Interviewer: What is the target, and where does the binder sit?

Designer: It is a carrier domain-containing protein from Streptomyces, possibly just one domain of it. The binder, a nanobody, sits on a mostly helical surface and an adjoining loop. Every structure and outcome here reflects a prediction model's reading of the interface, not an experiment.

Interviewer: The target sequence is: MNIREEVVTVLRGIGFRDDELTDGTVLAADLGIDSTELVEIVVALEQHFGIRVDMDEEGAFRTFGDLVACADRLMSVREG

The starting nanobody, numbered sequentially like the target, is: EVQLVESGGGLVQAGGSLRLSCVASGITLDGLILAWYRQPPGNERDWVATILLSIKRYADSVKGRFTVSRDNAKNTLYLQMNSLEPEDTATYYCWDFDNDIWGQGTLVTVSS

This is the structural model for those sequences.
């Protein structure tokens, strides 16, 4: 499973373009995602991967790469 | 059986309005990533709008004129189309991203 590609697939489903989604893309500044919308995206990722994200423990999700890293880590723990 | 059924299409004069509905059966729409696409005659399907909870995103060509919404009690996705232009003429489809299910489409024709 390619975690980054699956995260891209979910965000493309929401209507973001591929060329907007690089590891350095800042979720708020570059994509206009506010805090409520971030929670909703995280919930969509939880459902897609079958994982649970504790946003207080994960810290800030500033970039697209942070979302990928979080999903990658949690998928390793769940399956490992 | 999971189905999405669009309705509300028809013939309308430029400047007019229509509201499209997409009624789901066999699944609950709440919490899903749901989209509207359209296929103009002789062309590919183009993305129009997507809704996920409070997130609503629109193609540049329809911003300010179209509004996507969802009524969870009626298990229905809506597309309110205002200030219609002849270029909006297309078959409109609803899409459930999570299950990869499409409706049959509803034709919108905008006359000048």
């Amino acid at each position: 499973m390619n975690i980054r590609e699956e995260v891209v697939t979910v965000l493309r489903g929401i209507g973001f373009r591929d060329d907007e989604l690089t590891d350095g893309t800042v979720l708020a500044a570059d994509l206009g995602i506010d805090s409520t919308e971030l929670v909703e995206i995280v919930v969509a990722l939880e459902q897609h991967f079958g994982i649970r994200v504790d946003m207080d423990e994960e810290g800030a999700f500033r970039t697209f790469g942070d979302l990928v890293a979080c999903a990658d880590r949690l998928m390793s723990v769940r399956e490992g | 059986e999971v189905q999405l059924v669009e309705s509300g299409g028809g013939l309308v004069q430029a400047g007019g309005s229509l509201r499209l509905s997409c009624v789901a059966s066999g699944i609950t729409l709440d919490g899903l990533i749901l989209a509207w696409y359209r296929q103009p005659p002789g062309n590919e399907r183009d993305w129009v709008a997507t809704i996920l909870l409070s997130i609503k995103r629109y193609a540049d060509s329809v911003k300010g004129r179209f509004t996507v919404s969802r009524d969870n009690a009626k298990n229905t996705l809506y597309l309110q189309m205002n200030s219609l232009e002849p270029e909006d003429t297309a078959t409109y489809y609803c899409w459930d991203f999570d299950n990869d299910i499409w409706g049959q489409g509803t034709l919108v024709t905008v006359s000048s």

The first trial is Thr50Met, in the nanobody's CDR2. What happens?

Designer: Thr50 rests against target Ile14. The mutation is strongly disfavored by the calculation. The model finds no reliable placement, perhaps because methionine is too long for this spot.

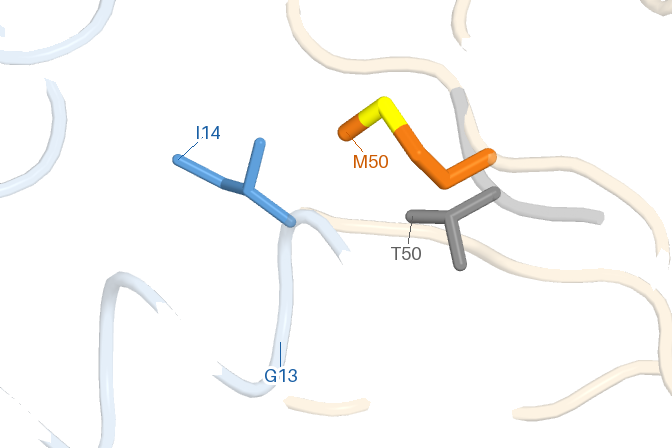
Thr50Met (old side chain gray, new orange) beside target Gly13 and Ile14 (blue). Dashes in these pictures mark polar contacts in a single prediction; the text counts only contacts that most of the models share.

Interviewer: What about Ile33Leu, in CDR1?

Designer: Ile33 lies against target Gly13 and Ile14. The variant is inferior to the start by the score. Leucine keeps those partners, but binder Leu52 loses target Ile14 and binder Arg57 loses target Gly15, so the different branching may unsettle CDR2.

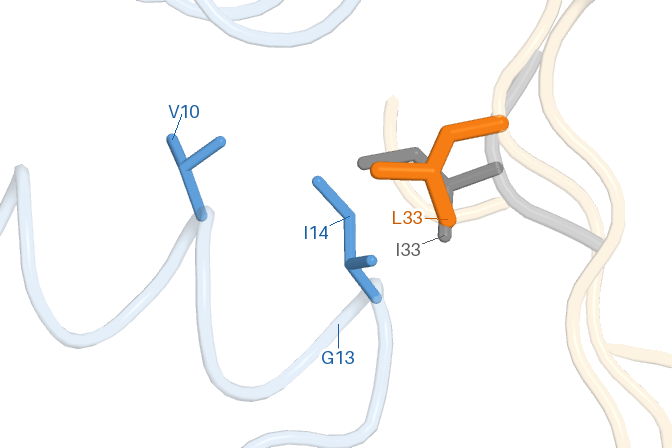
Ile33Leu with target Val10, Gly13 and Ile14.

Interviewer: And Thr50Ser?

Designer: This again replaces the threonine touching target Ile14. The design is predicted to bind more tightly and becomes the running best. Serine keeps that contact and adds a hydrogen bond to the backbone of target Gly13. Dropping a methyl group probably lets the hydroxyl approach.

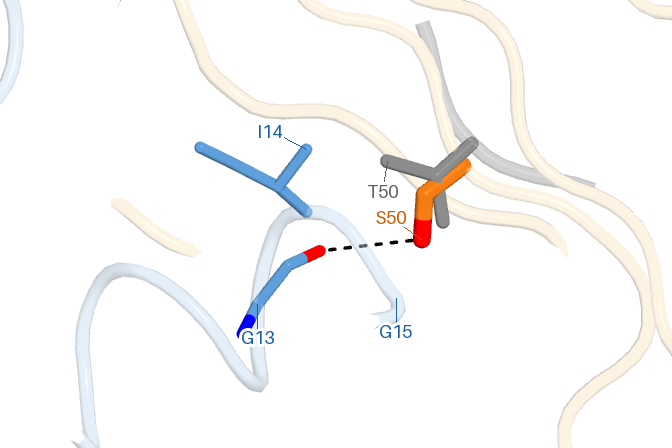
Thr50Ser with target Gly13, Ile14 and Gly15.

Interviewer: Next come Gly31Ser and Ile33Leu in CDR1, with Phe97Asn and Asp98Gln in CDR3.

Designer: On the target, Gly31 grazes Gln47, Ile33 meets Gly13 and Ile14, and Phe97 covers Thr9, Val10 and Gly13. Asp98 has no stable partner. The calculation favors the combination, so all four carry forward.

The pose shifts. Ser31 still only grazes, but Leu33 adds target Ala44, Asn97 hydrogen-bonds to target His48 and the Ala44 backbone, and Gln98 bonds to target Gln47, as does the CDR1 backbone. This polar network plausibly helps, though no single mutation can take the credit. Leu33, disfavored alone, now has different surroundings.

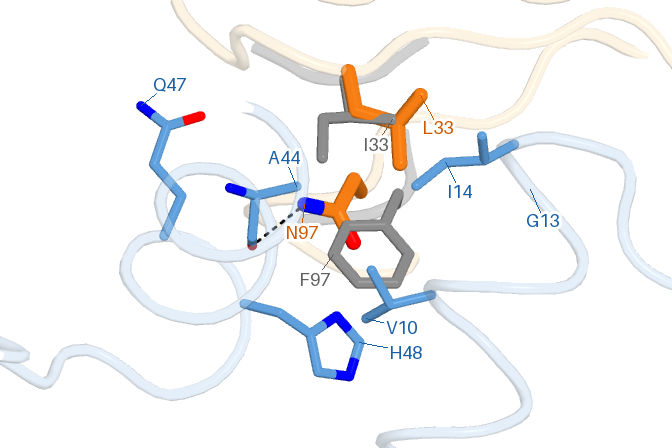
Phe97Asn and Ile33Leu, with the old binder laid onto the new pose, near target Gly13, Ile14, Ala44, Gln47 and His48.

Interviewer: How do Leu52His, Leu53Phe and Ser54Gly in CDR2 fare together with Asn97Glu?

Designer: Leu52 touches target Ile14, Glu40 and Ile41. Leu53 leans on that glutamate and Ser54 hydrogen-bonds to it, while Asn97 holds target Ala44 and His48. The variant is far less likely to bind, by the model, and has no trustworthy pose. Bulkier rings, lost hydrogen bonds or the added charge could each be responsible.

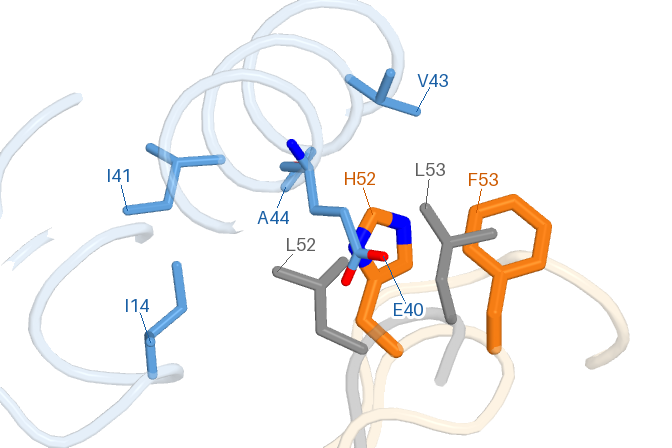
Leu52His and Leu53Phe, laid onto the earlier pose, near target Ile14, Glu40, Ile41, Val43 and Ala44.

Interviewer: What does Leu32Ala do in CDR1?

Designer: Leu32 contacts target Val43 and Gln47, and its backbone bonds to the latter. By the score, alanine is superior, making this the running best. The backbone bond survives, while the side-chain packing goes, along with binder Asp30's bond to that glutamine. The contacts don't explain the gain.

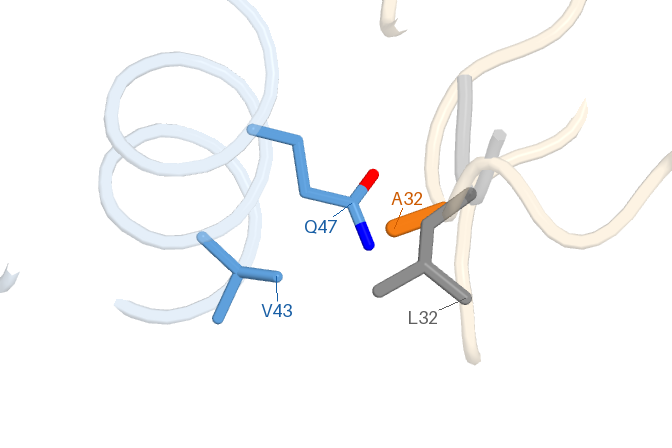
Leu32Ala with target Val43 and Gln47.

Interviewer: Suppose we combine Ser54Gly, Asn97Phe, Gln98Asp and Asp100Lys.

Designer: Ser54 bonds to target Glu40, Asn97 to target Ala44 and His48, and Gln98 to target Gln47. Asp100, in CDR3, touches that histidine and sits near the like charge of target Glu6. This set is predicted to bind much more weakly than the running best.

Lys100 forms a salt bridge with Glu6, and Asp98 bonds to Gln47 and His48. However, Gly54 hardly reaches Glu40, and Phe97 makes only packing contacts. The losses seem to outweigh the gains, but the blame cannot be divided.

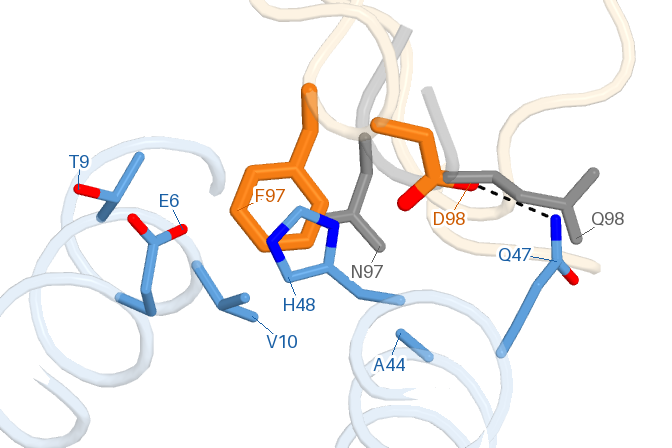
Asn97Phe and Gln98Asp with target Glu6, Thr9, Val10, Ala44, Gln47 and His48.

Interviewer: And Gln98Asp alone?

Designer: Gln98 both hydrogen-bonds to target Gln47 and lies against it. The calculation heavily disfavors the swap. Aspartate only brushes that residue, and binder Ala32 loses its bond there too. Since aspartate did bond in the preceding combination, reach is probably only part of it, and the charge may also be unwelcome.

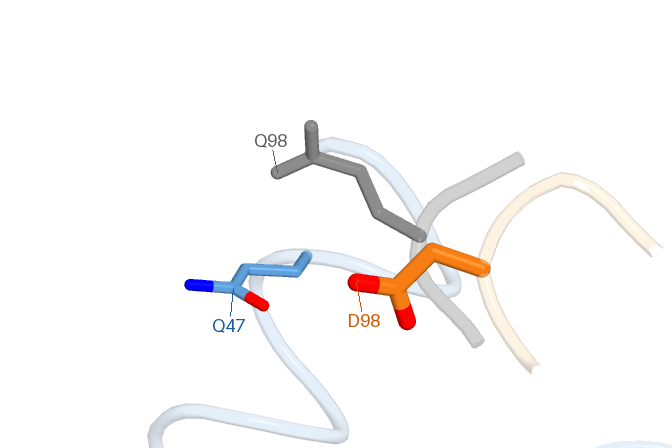
Gln98Asp with target Gln47.

Interviewer: What follows from Leu33Arg?

Designer: Leu33 nestles among target Gly13, Ile14 and Ala44. With arginine, binding is far less likely, by the model. The pose moves, Arg33 touches target Val10 instead, and the nanobody's framework residues Tyr37 and Trp47 lose their bonds to the Gly13 backbone. A long, charged side chain probably suits this nonpolar patch poorly.

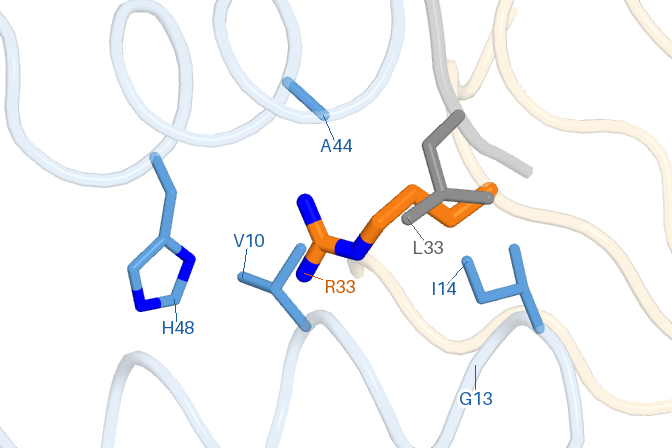
Leu33Arg with target Val10, Gly13, Ile14, Ala44 and His48.

Interviewer: How about Ser50Lys?

Designer: Ser50 hydrogen-bonds to the backbone of target Gly13. Lysine is far inferior by the score, and no dependable pose emerges. Together with the methionine result, this suggests there is room only for something small.

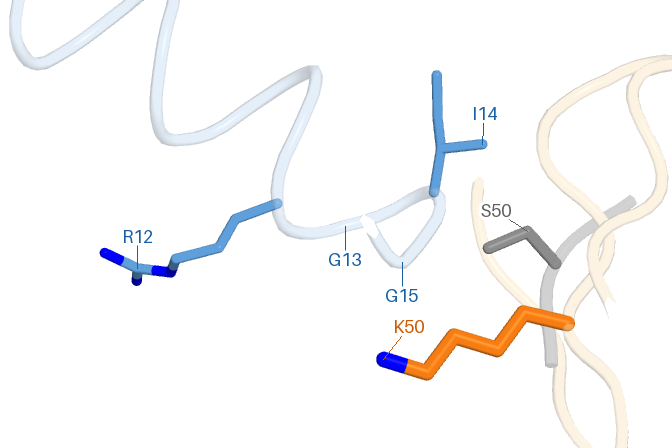
Ser50Lys with target Arg12, Gly13, Ile14 and Gly15.

Interviewer: What is the prediction for Gln98Ile?

Designer: It removes the amide that bonds to target Gln47. Much weaker binding is predicted. Isoleucine still touches that residue, but its side chain cannot hydrogen-bond, and the CDR1 backbone bonds there rearrange. Packing alone apparently cannot replace a neutral polar partner.

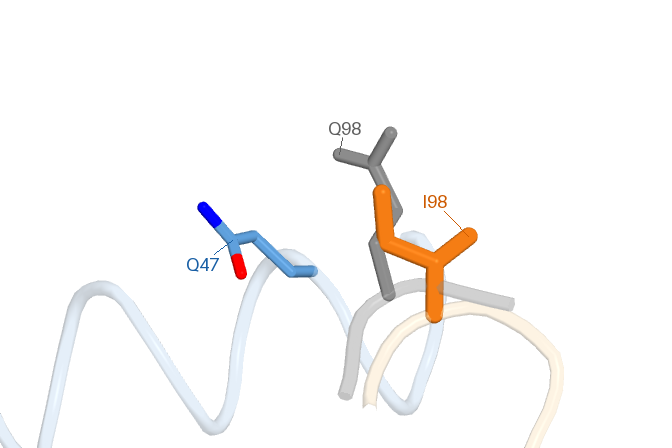
Gln98Ile with target Gln47.

Interviewer: And Leu33Ala?

Designer: The leucine spans target Gly13, Ile14 and Ala44. Alanine is sharply disfavored by the calculation. It scarcely reaches Ile14 or Ala44, and binder Gln98 loses its bond to target Gln47. A methyl group likely leaves the space underfilled.

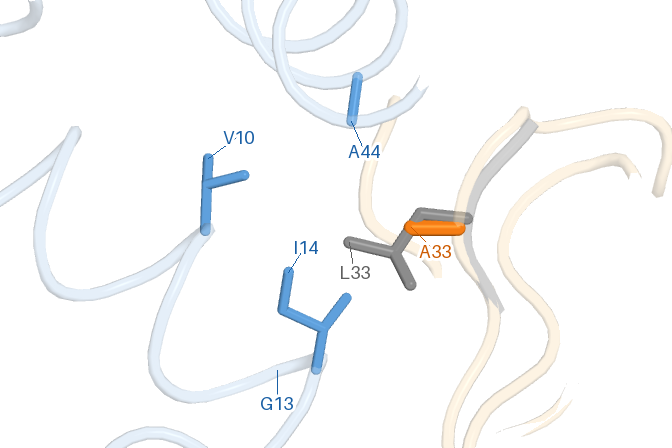
Leu33Ala with target Val10, Gly13, Ile14 and Ala44.

Interviewer: Where does Asn97Val lead?

Designer: Asn97 bonds to target His48 and the Ala44 backbone. The model rates the valine variant less likely to bind. Val97 lies against target Thr9 and Gly13 instead, and binder Tyr37 and Trp47 lose their Gly13 bonds. The amide seems to help hold the whole pose in place.

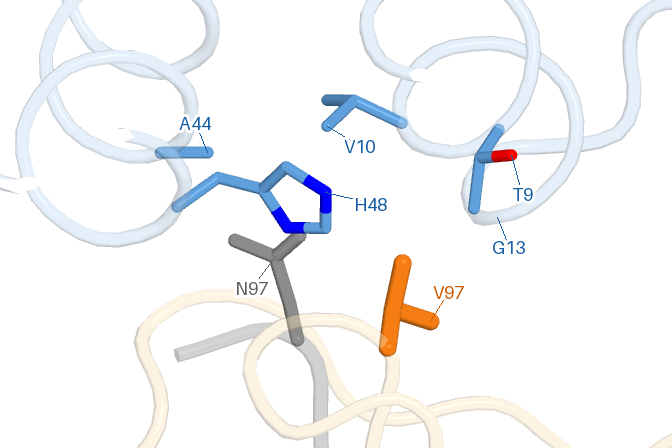
Asn97Val with target Thr9, Val10, Gly13, Ala44 and His48.

Interviewer: Now take Ala32Leu, Ser54Gly, Ile55Met and Asn97His together.

Designer: On the target, Ala32 bonds to Gln47, Ser54 to Glu40, and Asn97 to Ala44 and His48, while Ile55 in CDR2 touches Glu37 and Glu40. The group is inferior to the running best by the score.

Leu32 regains target Val43 and Met55 adds target Ile14. Gly54 keeps only its backbone bond, and His97 touches target Val10 and His48 without hydrogen bonding. Extra packing may not repay the lost bonds, though the individual effects are unresolved.

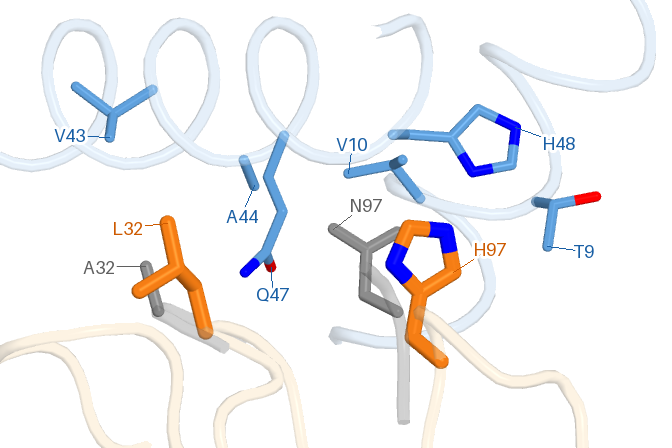
Asn97His and Ala32Leu with target Val10, Val43, Ala44, Gln47 and His48.

Interviewer: What about Asn97Arg?

Designer: This replaces the same link to target Ala44 and His48. Predicted binding is much weaker. Arginine still bonds to His48, forms a salt bridge with target Glu6 and touches target Thr9 and Val10. Yet the Ala44 bond disappears, as it does with valine and histidine, and binder Leu33 loses Ala44 as well. That anchor may matter more than the added contacts.

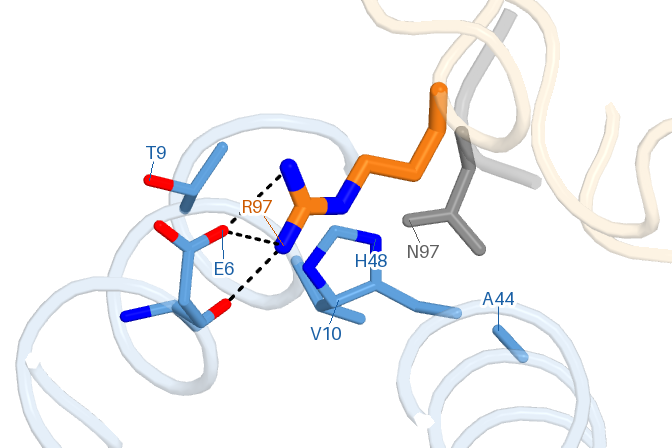
Asn97Arg with target Glu6, Thr9, Val10, Ala44 and His48.

Interviewer: How does Leu33Glu fare?

Designer: Leucine's partners here are target Gly13, Ile14 and Ala44. The calculation strongly disfavors glutamate and cannot place the binder with confidence. Burying a negative charge on a nonpolar patch, near target Glu40, would probably be costly.

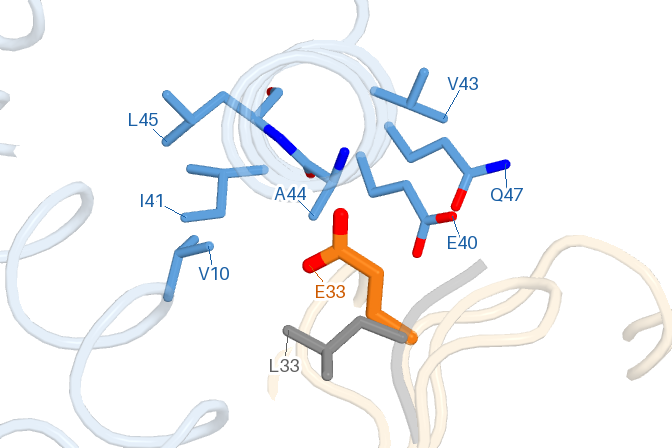
Leu33Glu, laid onto the earlier pose, near target Val10, Glu40, Ile41, Val43 and Ala44.

Interviewer: And Leu33Val?

Designer: We begin from the same leucine on the same patch. By the model, valine makes binding far less likely. It keeps target Gly13 and Ile14 but misses Ala44, and the framework bonds to Gly13 vanish. Being hydrophobic seems insufficient without leucine's reach.

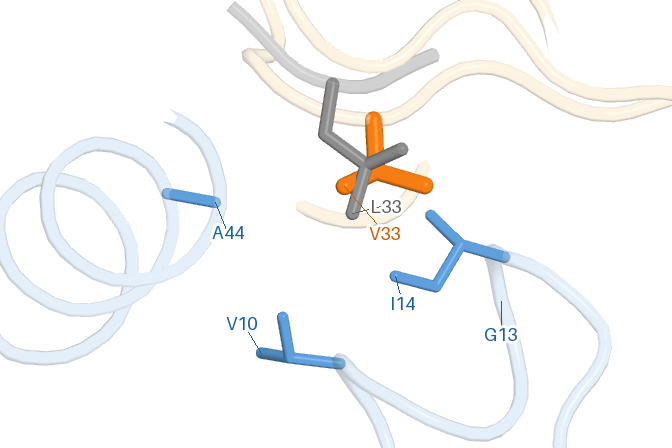
Leu33Val with target Val10, Gly13, Ile14 and Ala44.

Interviewer: What happens with Leu33Gln?

Designer: Again the leucine touching target Gly13, Ile14 and Ala44 is replaced. The result is far inferior by the score. The pose shifts, glutamine only skims target Thr9, Val10, Gly13 and Ala44, and the framework again loses its Gly13 bonds. Even an uncharged polar group appears ill suited here.

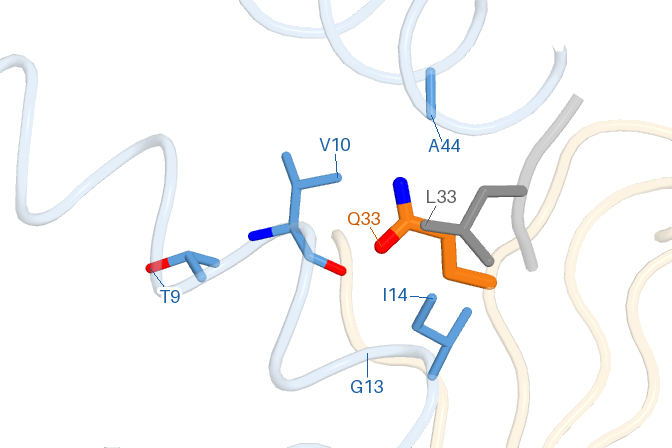
Leu33Gln with target Thr9, Val10, Gly13, Ile14 and Ala44.

Interviewer: Which design is best overall?

Designer: The one that emerges from the Leu32Ala trial, carrying Gly31Ser, Leu32Ala, Ile33Leu, Thr50Ser, Phe97Asn and Asp98Gln. It is predicted to bind much more tightly than the start, with a confidently modelled interface.

Its sequence is: EVQLVESGGGLVQAGGSLRLSCVASGITLDSALLAWYRQPPGNERDWVASILLSIKRYADSVKGRFTVSRDNAKNTLYLQMNSLEPEDTATYYCWDNQNDIWGQGTLVTVSS

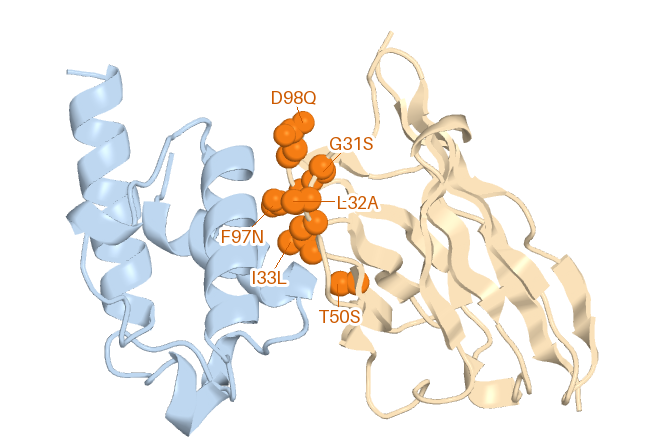
The final complex, with the target pale blue, the binder pale orange and side chains that differ from the start as orange spheres.

Interviewer: So what does this target want from a binder?

Designer: The predictions favor a close nonpolar fit surrounded by hydrogen bonds. In the final pose, the target's Gly13, Ile14 and Ala44 patch takes leucine at binder position 33. The Gly13 backbone takes a small hydroxyl at binder position 50, supported by framework Tyr37 and Trp47. Target Ala44, His48 and Gln47 pair with neutral amides, binder Asn97 and Gln98, while a small side chain is preferred at binder position 32.

Binder Leu52, Leu53, Ser54 and Ile55 surround target Glu40, and binder Arg57 forms a salt bridge with target Glu37, although none of these is changed on its own.

The predictions argue against long side chains at binder position 50, smaller, polar or charged ones at 33, and charged or hydrophobic replacements for the amides at 97 and 98, even when a replacement brings a new salt bridge.